Researcher: The target is a DUF4286 domain-containing protein from Pseudomonadota: MAIIYEVNLKVVQTIAQEYLSWLHDHVNEMLKQTGFLQARVYQDISENEQDVQSACHYIVQYTVATRESLQQYFEHVAPLMRQQGIERFGDKFTATRRILQPI

The starting minibinder is: QIFFKILKIINQKIVKILEKLVEKAQKEKDSSKSSKKKQLKLFMSTAAQGRITFYLIKKAKKKGNKESYRFFKRNLRILRRLLEEMNF

The predicted pose of the binder on its target:
Amino acid sequence: MAIIYEVNLKVVQTIAQEYLSWLHDHVNEMLKQTGFLQARVYQDISENEQDVQSACHYIVQYTVATRESLQQYFEHVAPLMRQQGIERFGDKFTATRRILQPI
Amino acid sequence: QIFFKILKIINQKIVKILEKLVEKAQKEKDSSKSSKKKQLKLFMSTAAQGRITFYLIKKAKKKGNKESYRFFKRNLRILRRLLEEMNF
């Protein structure tokens, strides 16, 4: 039963173009991981009154074949993937994550 | 037997490691000054323990050790929950 791994990204506007270019390459690498079947990338255009600094909000939804595939990714690959983003962009982005199942 | 005593000691050490990771994860979750580097280090440590625990599950299953299998399965579930909850 396929699931959705959703990543919500808040990115400082001044680096958003570079981040989005990197994100497309990152998504392609994610799709090479076992059980990662497809990805959808969105910009969240909802109003956010609590932002003190202008930010771009992106959402990536990965369709993953099984929860076990996602857990194997977390244990084996995610540390490297998260390290790469932090080394390049530092504190200029944050990520929150949800795991969703179609009903 | 001696094997059972050794496995019991190993399990106790693993419980202490797991308890420390849970405590650190809760502290990072509550901290307003938590840095991305600290969170990444904790995530890497938790992922490494997950890989070790996954290996121990397979070993316990191969040897037919049902008590160790259930113990490590429970531990892996906790570690996987921690990994899912770490946002940074």

Where do they meet?

Modeller: The site spans the target's helical stretch from R67 to I86, a loop at G90 and D91, and strands carrying Y5 and F93 to I99. The binder covers it with helix 2, helix 3 and its tail. All structures and binding changes here are computed, not measured.

Researcher: What do the binder swaps K36→N, R51→E and R80→M do to binding?

Modeller: Predicted binding drops sharply, with no reliable pose. Originally, K36 hydrogen-bonds to the target's G90 and F93 backbone, R51 to its E75 backbone, and R80 pairs with its E68 and E75. Removing positive charge and adding a glutamate near that acidic patch may be the problem.

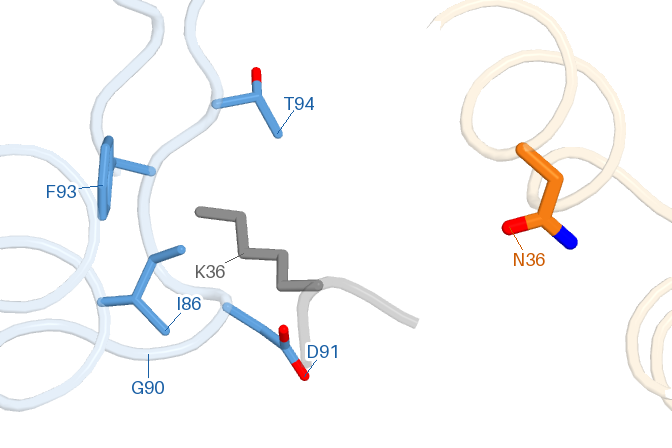
K36→N on the earlier pose near target I86, G90 and F93, with old side chains gray, new ones orange and target residues blue. These views use one predicted model apiece and draw its polar contacts as dashes; the discussion ignores those that don't recur across predictions.

Researcher: Do K36→F, E84→D and F88→H gain affinity?

Modeller: No, predicted affinity falls steeply, and the placement is uncertain. Phenylalanine cannot make K36's side-chain hydrogen bonds, aspartate may fall short of E84's salt bridge to target R67, and histidine is more polar than F88, which rests against target R82 and I86.

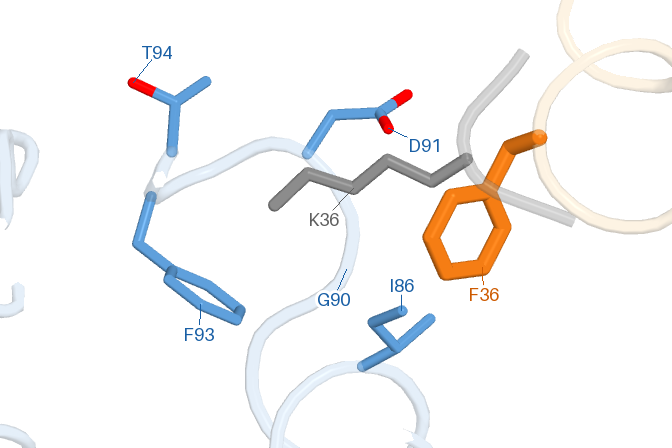
K36→F on the earlier pose, by target I86, G90 and F93.

Researcher: Is R51→M with R80→G and L83→A a gain, a loss or neutral?

Modeller: A large predicted loss, without a dependable pose. Both arginines near target E75 go, and L83, which leans on target F74, shrinks. Glycine may also loosen helix 3.

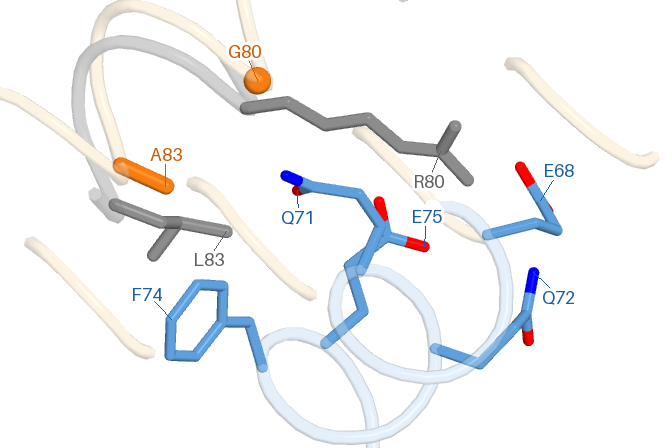
R80→G and L83→A on the earlier pose, by target E68, F74 and E75.

Researcher: Are K36→Y, E84→L and M86→P likely to hurt?

Modeller: Yes, badly; the model finds no convincing arrangement. Proline restricts the backbone where M86 hydrogen-bonds to target R82, while K36's amine and E84's charge disappear. Their effects cannot be separated.

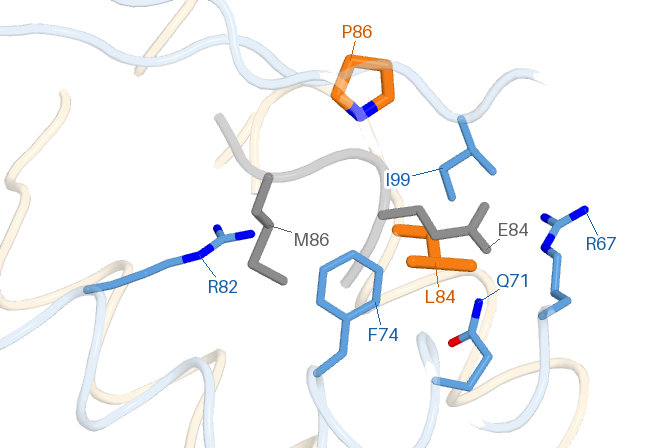
E84→L and M86→P on the earlier pose, by target R67, F74 and R82.

Researcher: Do R51→N, E84→Y and F88→T damage the interface?

Modeller: Yes, predicted binding suffers greatly, and no pose is trustworthy. Asparagine may be too short to follow R51 along target E75 and H76, threonine offers less surface than F88, and tyrosine adds bulk near target F74.

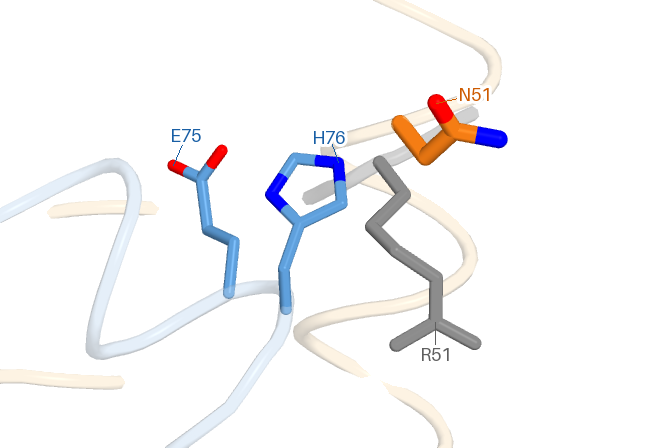
R51→N on the earlier pose, by target E75 and H76.

Researcher: Any penalty from M44→A, F54→L and F88→I?

Modeller: A heavy predicted penalty, with the docking unresolved. M44 covers target P79 and Q83, F54 meets Q72, and F88 lies against R82 and I86. Each replacement is smaller, so lost packing is a plausible cause.

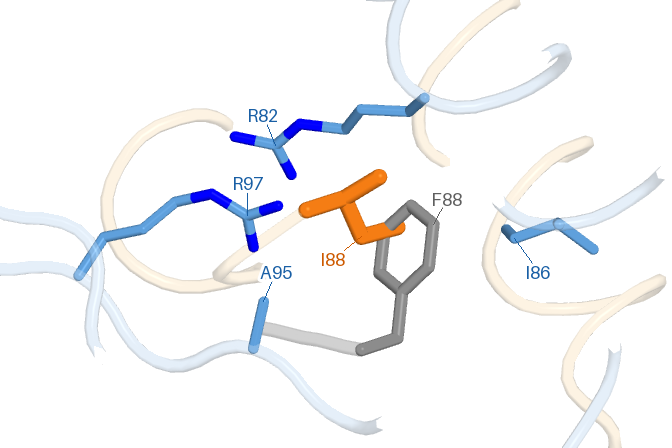
F88→I on the earlier pose, by target R82, I86 and A95.

Researcher: What follows from K33→L, F54→R and E84→M?

Modeller: Enhanced predicted binding, making this variant the current lead. L33 touches target G90 and D91, where lysine had no lasting contact. R54 trades packing against target Q72 for a salt bridge to E75. M84 gives up the bonds to target R67 and Q71 but stays against F74 and I99, nonpolar neighbours that probably suit methionine. F88's backbone bond to target A95 goes. No swap can take sole credit.

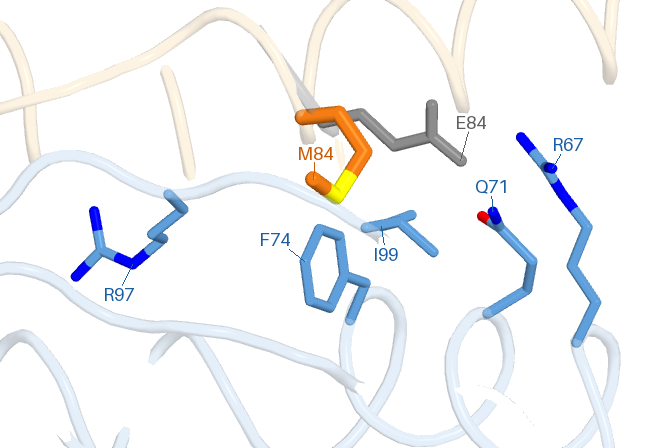
E84→M among target R67, Q71, F74 and I99.

Researcher: Do K36→N, L76→N and R80→Y improve on that lead's affinity?

Modeller: No, predicted affinity is about unchanged, so the lead stays. N36 keeps contact with target I86 but loses the backbone bonds. N76 hydrogen-bonds to target Q71, whereas leucine only grazed E75. Y80 exchanges salt bridges for contact with target F74. These may offset each other, and K36 evidently can be replaced in this setting.

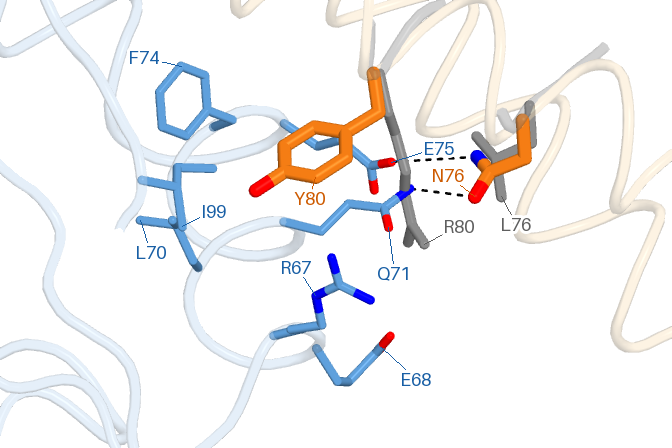
R80→Y and L76→N near target Q71, F74 and E75.

Researcher: How would you label R51→M, R54→N and M86→E?

Modeller: A large predicted loss. M51 still lies along target E75 and H76 but drops the hydrogen bond, and N54 loses the E75 salt bridge. E86 moves from target R82 to R97 and R98, while binder N87 and F88 shed contacts. Weaker polar anchoring and a displaced tail could both contribute.

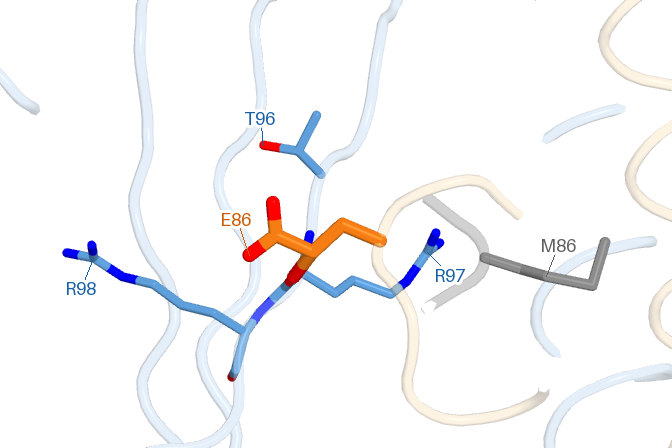
M86→E near target R97 and R98, with the old binder laid onto the new pose.

Researcher: Would F43→L, M86→V and F88→M hurt?

Modeller: Yes, they are expected to hurt considerably. L43 loses the ring's contact with target A78, though V86 keeps the backbone bond to R82. M88 leaves target R82 and I86 for F74, R97 and I99, and binder K36 and L40 lose some packing. The new contacts apparently don't compensate.

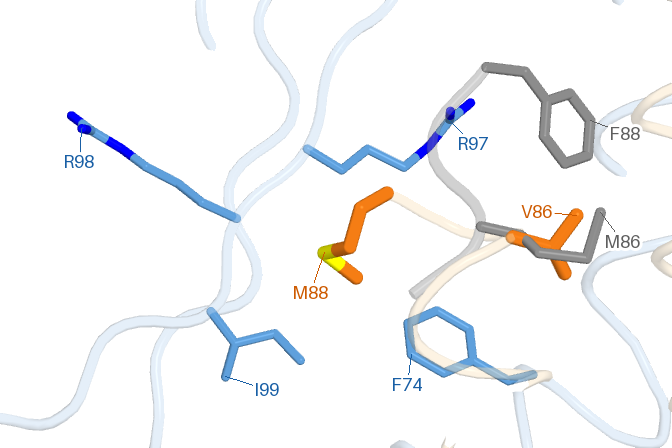
F88→M and M86→V near target F74, R97 and I99, with the old binder laid onto the new pose.

Researcher: Is the interface harmed by F43→R, R54→K and F88→W?

Modeller: Yes, modelled binding suffers severely, and no pose is credible. F43 sits against target A78, P79 and R82, where arginine would bring like charges together. Tryptophan may crowd F88's spot, and lysine keeps R54's charge with less reach.

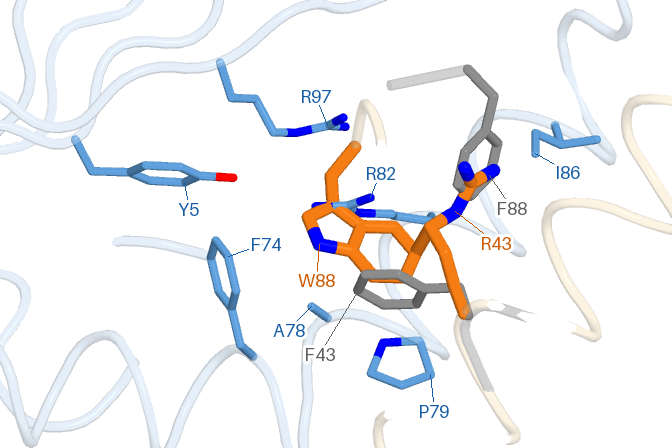
F88→W and F43→R on the earlier pose, by target P79, R82 and I86.

Researcher: Is there a cost to F72→Y, L76→R and L83→M?

Modeller: None; the prediction is a bonus, and this becomes the current lead. R76 forms salt bridges with target E68 and E75, which leucine cannot, while binder R54 and R80 lose theirs. M83 stays on target F74 and adds a backbone bond to R82, and binder M84 now reaches Y5 and R97. Position 72 makes no steady contact either way. R76 may serve the acidic patch better, though it isn't tested alone.

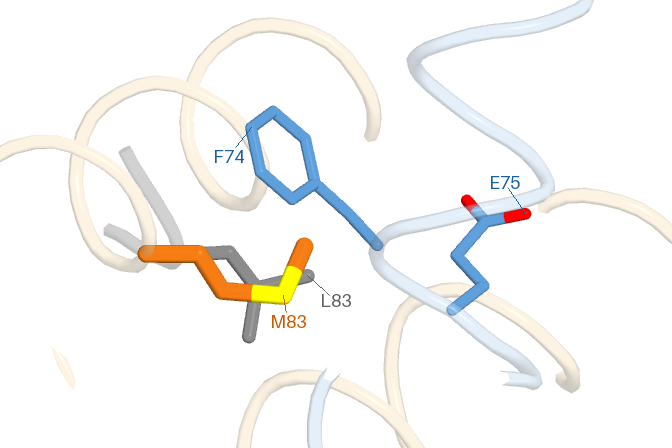
L83→M beside target F74 and E75.

Researcher: What is the consequence of L33→R, G50→D and F88→Y?

Modeller: Greatly reduced predicted binding, with an uncertain pose. Aspartate puts negative charge where G50 skims target E75, which probably repels it. Arginine replaces L33's nonpolar contact with target G90, and tyrosine adds a hydroxyl near R82 and I86.

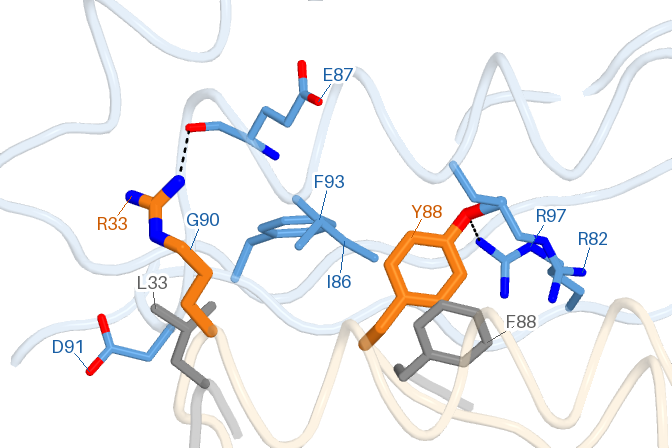
F88→Y and L33→R near target R82, I86 and G90.

Researcher: Does affinity rise with A47→Y, R76→S and F88→Y?

Modeller: No, computed affinity falls a long way, and the binder has no clear placement. Tyrosine may not fit where little A47 meets target E75, and serine cannot keep R76's salt bridges. F88→Y recurs, but again in company.

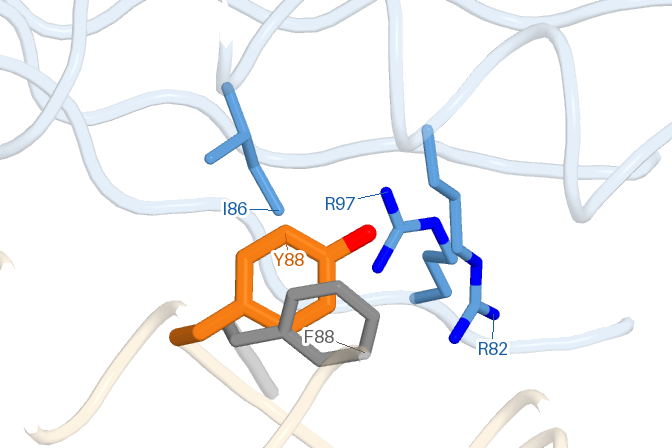
F88→Y near target R82, I86 and R97.

Researcher: Gain, loss or neutral for L33→V, R51→Q and M86→V?

Modeller: A large predicted loss. Yet V33 still touches target G90, Q51 keeps its contacts with E75 and H76, and V86 still bonds to R82. Binder K36 and L40 lose some packing while the tail gains backbone bonds. The contacts don't explain the drop; losing R51's charge might contribute.

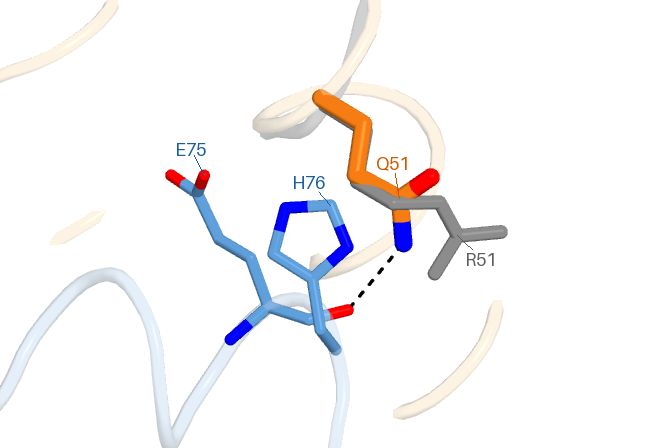
R51→Q beside target E75 and H76.

Researcher: Should I expect A47→S, G50→S and R80→F to hurt?

Modeller: No, they are predicted to help, and this variant becomes the current lead. S47 turns alanine's simple contact into hydrogen bonds with the target's F74 and E75 backbone, and S50 bonds to E75, which glycine hardly reached. R80, by now without salt bridges, sat near the like-charged target R67. F80 instead nestles among R67, L70, Q71, F74 and I99. Binder R76 and M83 lose backbone bonds, but the serines and the ring together probably outweigh that.

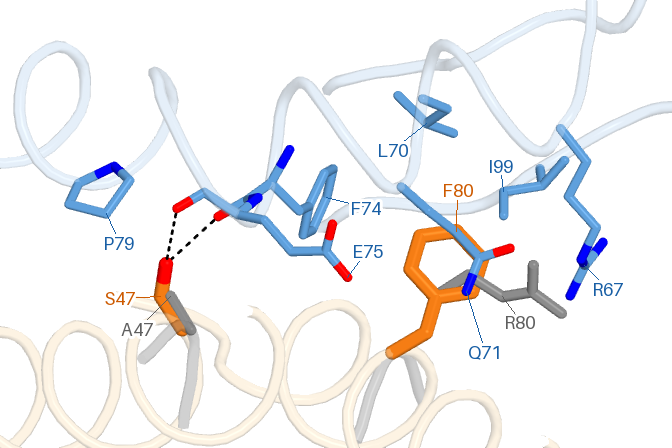
R80→F and A47→S among target L70, F74, E75 and I99.

Researcher: Which design is best overall?

Modeller: That last variant, predicted to bind far better than the start, with a confident interface. It carries K33→L, A47→S, G50→S, F54→R, F72→Y, L76→R, R80→F, L83→M and E84→M: QIFFKILKIINQKIVKILEKLVEKAQKEKDSSLSSKKKQLKLFMSTSAQSRITRYLIKKAKKKGNKESYRFYKRNRRILFRLMMEMNF

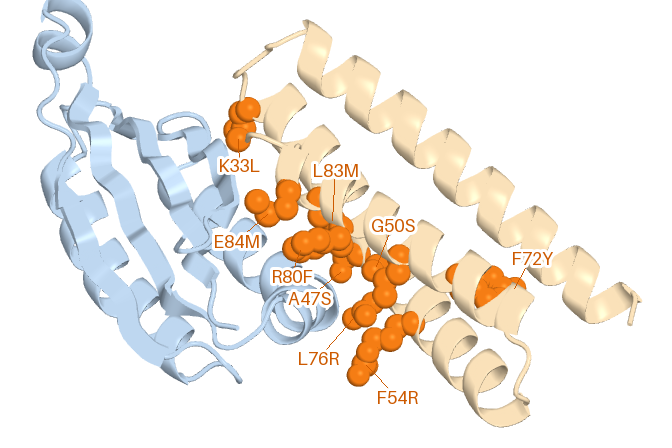
The final complex, with the target pale blue, the binder pale orange and changed side chains as orange spheres.

Researcher: So what does this target want from a binder?

Modeller: The predictions favor nonpolar cover around target F74 and I99, supplied by binder F43, F80, M83 and M84. Around target E68 and E75, they favor arginines at binder positions 51, 54 and 76, with small hydrogen-bonding serines at 47 and 50 where space is tight. Binder L40, M44 and F88 cover the stretch from target P79 to I86, while L33 and K36 meet the G90 loop, though K36 appears replaceable.

They disfavor acidic residues facing target E75, bulk at binder position 47, and smaller side chains at the nonpolar contacts. Every variant that replaces binder F43, R51, M86 or F88 is predicted to bind far worse, so those are best kept, although each of those swaps comes with others and none is isolated as the cause.